# Mutating an antibody Fv against a CRM domain-containing protein

Target, a CRM domain-containing protein: MLTSKQRAKLKSIASTADTIGQIGKLGLNDTTYEQVSQALAARELVKYRVLETCPLSPREAAELLAEKTGAQVVQVIGSRIVLYRPNPEKPVIQL

Starting Fv: VH: QVQLVQSGAEVKKPGASVKVSCKASGYTFTSSGINWMRQAPGQGLEWMGWINSNTGKPTYADKFQGRVTFTLDTSISTAYMELSRLRSDDTAVYYCARMGYDSSTGELESIWGQGTLVTVSS VL: DVVMTQSPLSLPVTLGQPASISCRSSQSLNPLNLNKQLHWYLQKPGQSPQLLIYEISKRASGVPDRFSGSGSGTDFTLKISRVEAEDVGVYYCMQDDGERDTFGQGTKLEIK

Modelled complex:
Amino acid sequence: MLTSKQRAKLKSIASTADTIGQIGKLGLNDTTYEQVSQALAARELVKYRVLETCPLSPREAAELLAEKTGAQVVQVIGSRIVLYRPNPEKPVIQL
Amino acid sequence: QVQLVQSGAEVKKPGASVKVSCKASGYTFTSSGINWMRQAPGQGLEWMGWINSNTGKPTYADKFQGRVTFTLDTSISTAYMELSRLRSDDTAVYYCARMGYDSSTGELESIWGQGTLVTVSS
Amino acid sequence: DVVMTQSPLSLPVTLGQPASISCRSSQSLNPLNLNKQLHWYLQKPGQSPQLLIYEISKRASGVPDRFSGSGSGTDFTLKISRVEAEDVGVYYCMQDDGERDTFGQGTKLEIK
């Protein structure tokens, strides 16, 4: 579980992070879970846009991705979602 | 059993409007949106747009923007397409389709209605 | 504004022979989309279209393994290794860019 200080740092990093992908009208499946898991392994923190055509709300998409990839939801703002999963073998973010 | 059942064929005069219904059954209606397509006689498929069945927000193909309206009645799991200011070249079979991943298999499903012939003639 | 171009538009084939249909998009698939956005449909005579191949190369449920899809960039191909009588119909490629779908013109496969 992230401390309040750790979460604040992740939100600060997220504020300037690029959106690296988007989720459209087909939503999510095992292929997309694997792609997000690989992005989390490389970056530890990832930002996606949930398009208005997506059948899931941004909150629903974030929670489902977090469950399927073992990540934590850092933030949901508008159509943007931010997930965090530490990679002990190849750490990127210092908390 | 997932099924989309459309309203029956219609004959219209130029300048009129038509409203086609698409009743869904066998799945949670808000879990995926509804596409609308048409196919003129002897011609290919043309995408008209999509409605998010969870939010009710439509996306229209540019060609139909301003003439087509998609709506939902979630209480009866039904989507509607209304096309106004009809012309003879709007004569086509109109389809609704549900396209989405099966949550248990992860496979993409594409279930189409039977089609609705709309004939526009003077 | 994606345009999908199929070739050939008419494809007469002898039973038991292979068939190949090309689909070219005016733009590469959107790299931000998490789902691969290229699908193939078959519309048999008098029927609604049915999904054949999704995400470039995955067969839909119940589709025989004589159907395969491949491609990358702007160029995509559907292959039928041995054409059977039930394969007659019009084949469409379709791209979904996350907001909008675009169909190719269709390829009519007939037994000669």

H: and L: mark the antibody's heavy and light chains, each numbered sequentially; unprefixed residues are the target's. The site comprised loop residues 19–23, 25–29 and 51–55, helical residues between Asp30 and Val36, and Tyr48 on a strand. Initially, Lys25 was held by H:Asn35, H:Trp50, L:Asp96 and L:Asp101, CDR-H3 covered Leu26, and CDR-L1 ran along Gln22. All structures and binding effects here were predicted, not measured.

1. H:Tyr101 to Ala with H:Ser103 to Pro ranked higher than the start and became the parent. Alanine kept the Asn29 contact but lost Leu26, while H:Gly106 gained a backbone hydrogen bond with Asp30. Neither residue at H:103 steadily touched the target, though proline may have helped shape the loop.

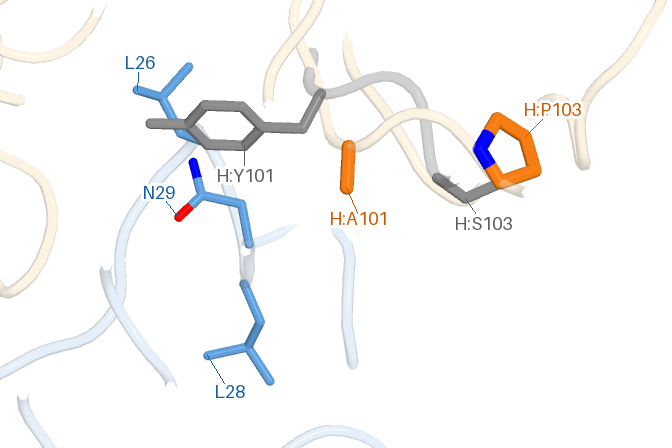
H:Tyr101 to Ala and H:Ser103 to Pro, with old side chains gray, new ones orange, and target Leu26, Leu28 and Asn29 blue. Throughout, dashed lines are the polar contacts of just the one model drawn; the discussion ignores those that don't recur across predictions.

2. H:Trp50 to Gln with H:Gly106 to His was predicted to improve binding, and both were carried forward. Glutamine stayed against Lys25 but left Thr53. Histidine kept the backbone bond, lay against Asp30, Tyr33 and Lys68, and hydrogen-bonded to that lysine. Covering surface that glycine could not reach plausibly helped, although neither mutation was tested alone.

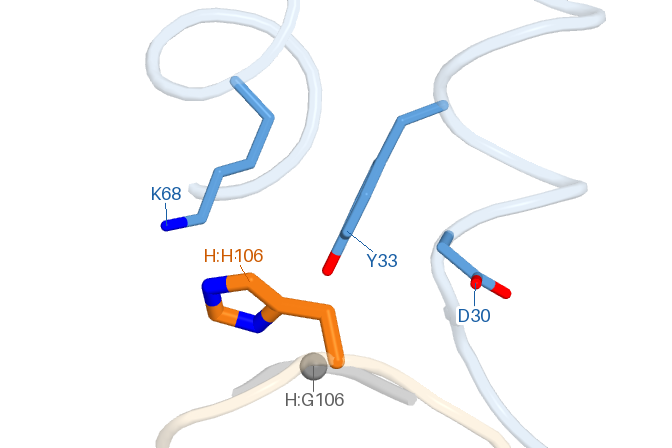
H:Gly106 to His, with Asp30, Tyr33 and Lys68.

3. H:Gln50 to Thr with L:Asp101 to Trp ranked far lower. Threonine hydrogen-bonded to Lys25, but tryptophan replaced the salt bridge to that lysine with simple packing, probably leaving its charge poorly compensated.

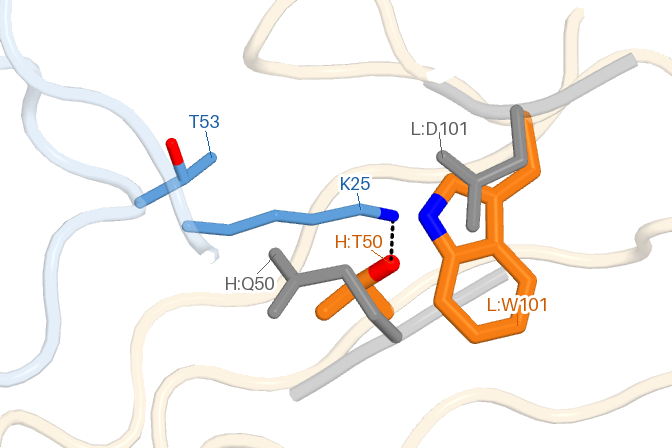
H:Gln50 to Thr and L:Asp101 to Trp, with Lys25 and Thr53.

4. L:Lys58 to Tyr with L:Asp97 to Gln was predicted to be very harmful. Tyrosine rested on Thr31, giving up lysine's salt bridge with Asp30, while L:97 only grazed Gln22 either way. The lost charge pair may have mattered, as may the loss of L:Leu32's backbone bond with Gln22.

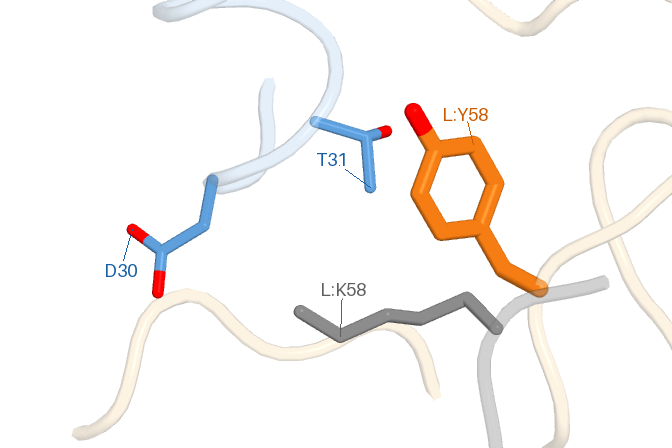
L:Lys58 to Tyr, with Asp30 and Thr31.

5. H:Ser32 to Met, with H:Gln50 back to Trp, ranked far lower. Serine had skimmed Pro55 and glutamine had contacted Lys25, but the variant could not be placed reliably on the target. Tryptophan had fitted earlier designs, so methionine or the combination may have been responsible.

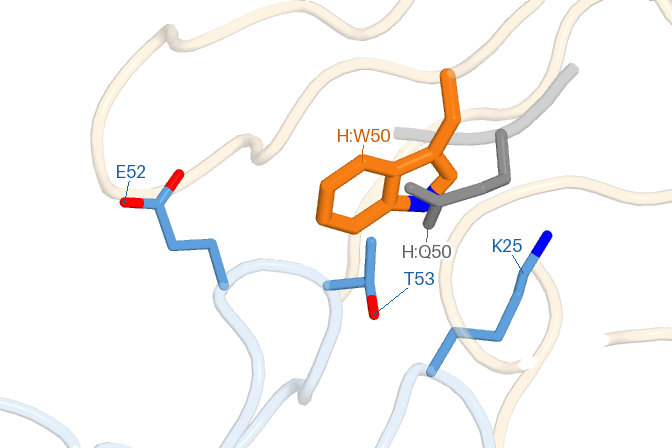
H:Gln50 to Trp, with Lys25, Glu52 and Thr53.

6. L:Glu55 to Asp with L:Glu99 to Asp was predicted to be harmless, but was not kept. The shorter acids retained their packing and added hydrogen bonds, from L:55 to Asn29 and Thr31 and from L:99 to Thr53. L:Asn35 lost its bond to Thr32, perhaps offsetting the gains.

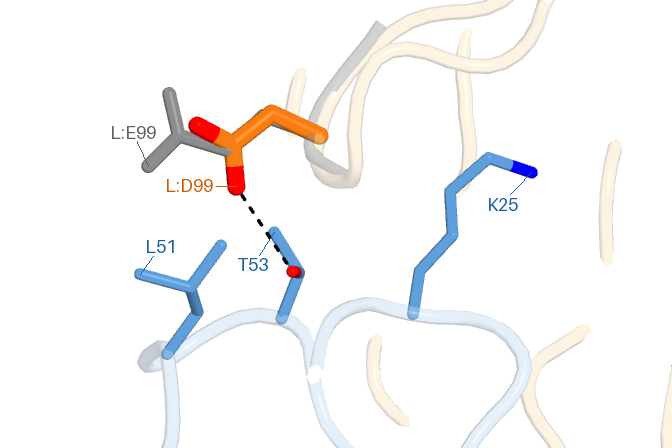
L:Glu99 to Asp, with Lys25, Leu51 and Thr53.

7. H:Ile34 to Met, H:His106 to Asp and L:Asn33 to Ser together ranked about level with the parent, which stayed. Aspartate preserved the Asp30 and Tyr33 contacts and formed a salt bridge with Lys68. That may have balanced serine's loss of the Gln22 hydrogen bond. H:34 made no lasting target contact.

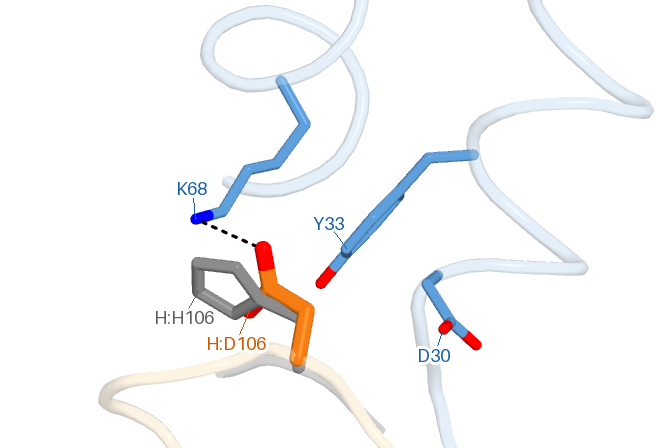
H:His106 to Asp, with Asp30, Tyr33 and Lys68.

8. H:Lys57 to Ile, H:Leu108 to Thr and L:His39 to Phe left predicted binding about unchanged and were not adopted. Isoleucine gave up the Glu52 salt bridge, suggesting that this pair was dispensable. Threonine exchanged Leu26 packing for a hydrogen bond to Asn29, while phenylalanine closed in on Leu26, possibly compensating.

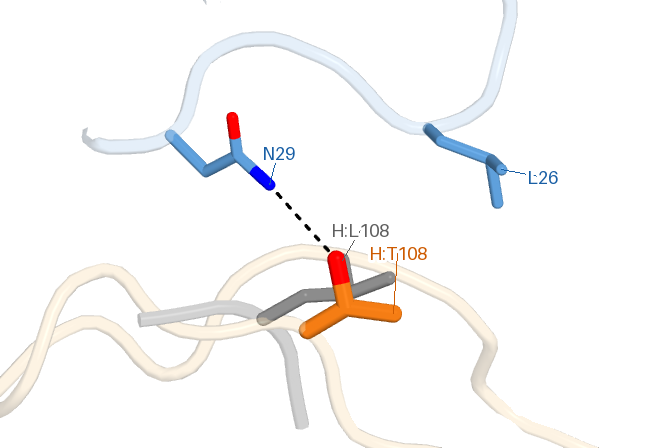
H:Leu108 to Thr, with Leu26 and Asn29.

9. L:Asn33 to Phe with L:Glu99 to Asp was predicted to impair binding. The ring lay against Gln22 and Leu51 without asparagine's hydrogen bond, and aspartate scarcely reached Thr53. Variant 6 had tolerated this aspartate and variant 7 the missing bond, so phenylalanine's bulk was a likelier cause.

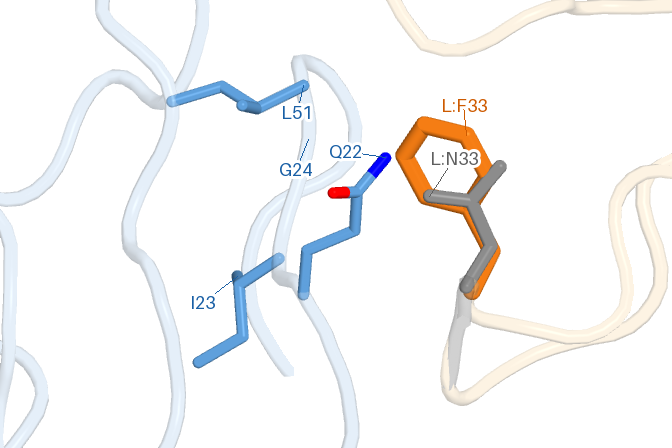
L:Asn33 to Phe, with Gln22, Ile23, Gly24 and Leu51.

10. L:Asn33 to Pro, L:Leu34 to Gln and L:Gly98 to Gln ranked lower. Proline touched Gly21, Gln35 and Tyr48, and L:Gln98 added contact with Gly24. L:Gln34 hydrogen-bonded to Gly24, Gly27 and Thr32 but lost leucine's packing against Val36 and Tyr48. Both CDR-L1 backbone bonds with Gln22 also disappeared, and these losses apparently outweighed the gains.

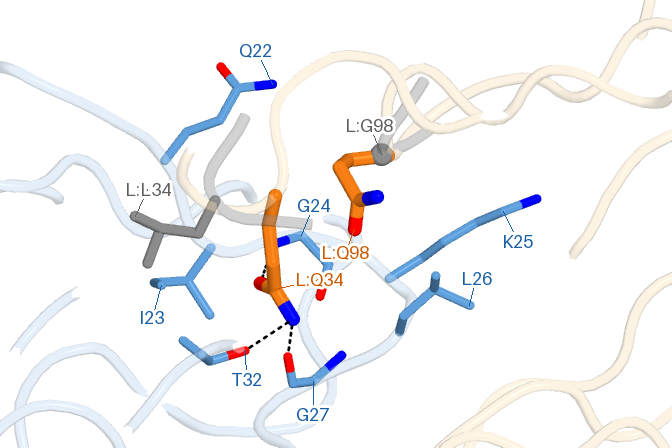
L:Leu34 to Gln and L:Gly98 to Gln, with Gln22 through Gly27 and Thr32.

11. H:Gly100 to Ile, H:Ala101 back to Tyr and L:Lys36 to Pro ranked higher, making a new parent. Where glycine had only brushed Leu26, isoleucine settled against it and Pro55. Tyrosine extended alanine's Asn29 contact across Leu26, Gly27 and Leu28, with a backbone bond to Leu26. L:36 remained peripheral. Better burial of Leu26 probably contributed, and tyrosine's return cautioned against crediting alanine for variant 1.

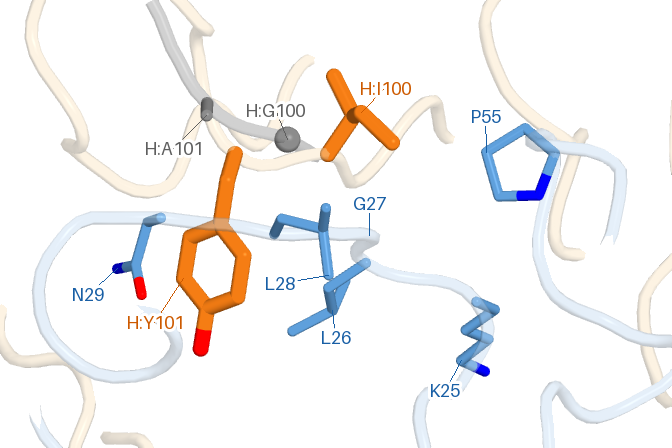
H:Gly100 to Ile and H:Ala101 to Tyr, with Lys25 through Asn29 and Pro55.

12. H:Asn35 to Tyr with L:Asn33 to His was predicted to impair binding severely. Histidine preserved the Gln22 hydrogen bond, whereas tyrosine merely leaned on Lys25, to which asparagine had bonded. A large ring probably suited that polar pocket poorly.

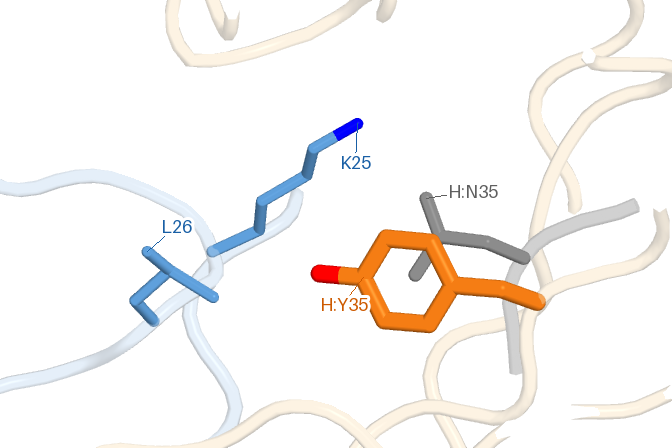
H:Asn35 to Tyr, with Lys25 and Leu26.

13. H:Asn35 to Ser with L:Tyr54 to Trp ranked far below the parent. Serine seemed too short to keep the Lys25 bond, and the framework position L:54 hardly met Asn29 with either ring. H:Ile100's packing and H:Tyr101's backbone bond were lost too. As in variant 12, a new bond from H:Gln50 to Lys25 brought no rescue.

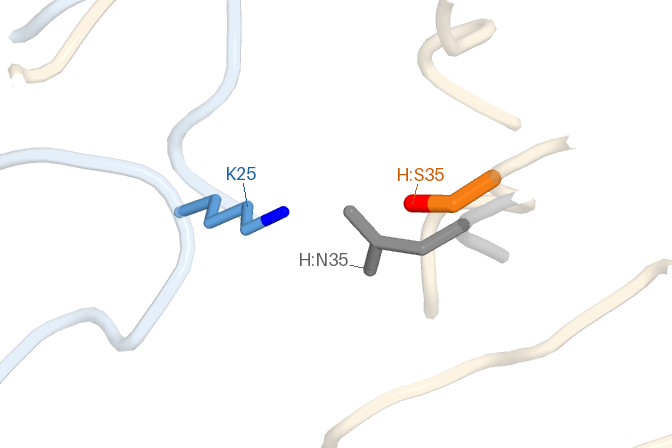
H:Asn35 to Ser, with Lys25.

14. H:His106 to Asn with L:Asn30 to Gln was predicted to be neutral, so the parent stood. Asparagine kept the hydrogen bonds to Asn29 and Asp30 but lost Tyr33, suggesting that the ring was optional. L:30 stayed at the fringe of Gln22. L:Lys58's salt bridge also went, perhaps offset by new light-chain contacts.

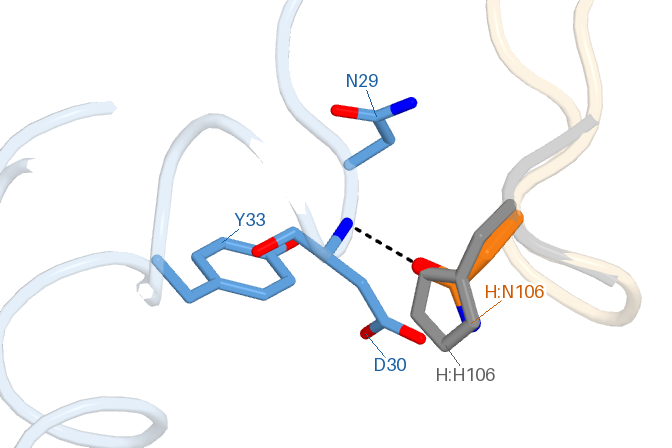
H:His106 to Asn, with Asn29, Asp30 and Tyr33.

15. H:Met99 to Lys with L:Asn30 to Tyr ranked far lower. Methionine had lightly touched Lys25 and Leu26; lysine contacted Leu26 but put a positive charge beside Lys25, probably repelling it. Tyrosine lost the faint Gln22 contact, and H:Ile100's packing and H:Tyr101's backbone bond disappeared.

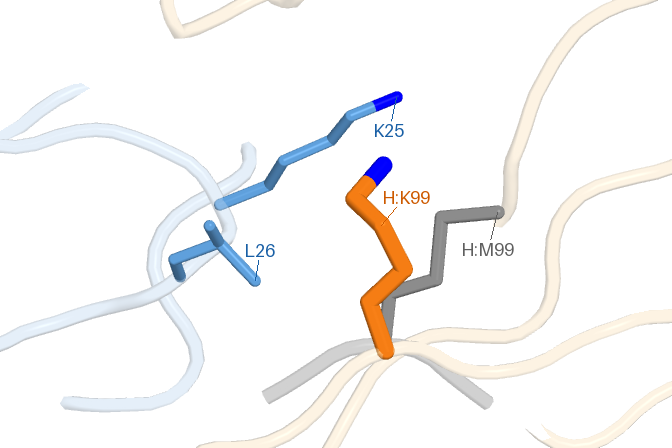
H:Met99 to Lys, with Lys25 and Leu26.

The best design was variant 11: VH: QVQLVQSGAEVKKPGASVKVSCKASGYTFTSSGINWMRQAPGQGLEWMGQINSNTGKPTYADKFQGRVTFTLDTSISTAYMELSRLRSDDTAVYYCARMIYDPSTHELESIWGQGTLVTVSS VL: DVVMTQSPLSLPVTLGQPASISCRSSQSLNPLNLNPQLHWYLQKPGQSPQLLIYEISKRASGVPDRFSGSGSGTDFTLKISRVEAEDVGVYYCMQDDGERDTFGQGTKLEIK

It ranked far above the start, with a confidently modelled interface. Its net mutations were H:Trp50 to Gln, H:Gly100 to Ile, H:Ser103 to Pro, H:Gly106 to His and L:Lys36 to Pro.

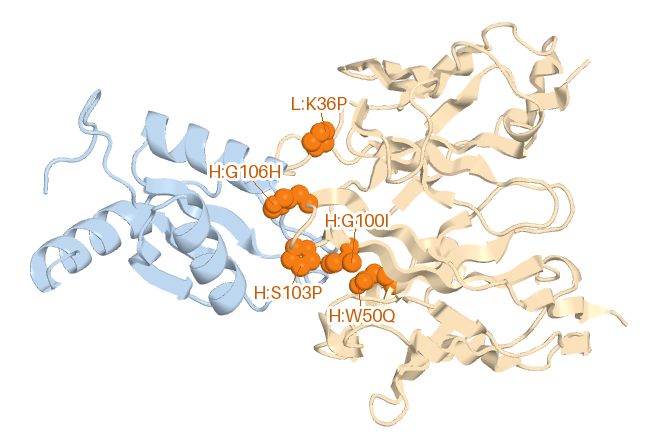
The final complex, with the target pale blue, the binder pale orange and side chains that differ from the start as orange spheres.

Because mutations always came in groups, the preferences at single positions are inferences. Around Lys25, the predictions favored an acid at L:101, asparagine at H:35 and an uncharged residue at H:99. Around Leu26 they favored hydrophobic cover from H:Ile100 and H:Tyr101. At H:106, histidine, aspartate and asparagine all suited the Asp30 region. On the light chain, they favored leucines at L:32 and L:34, a small polar residue at L:33, backbone pairing with Gln22, and lysine at L:58 near Asp30 and Thr31. They argued against phenylalanine or proline at L:33 and, most consistently, against crowding Lys25, removing its polar partners or placing another positive charge beside it.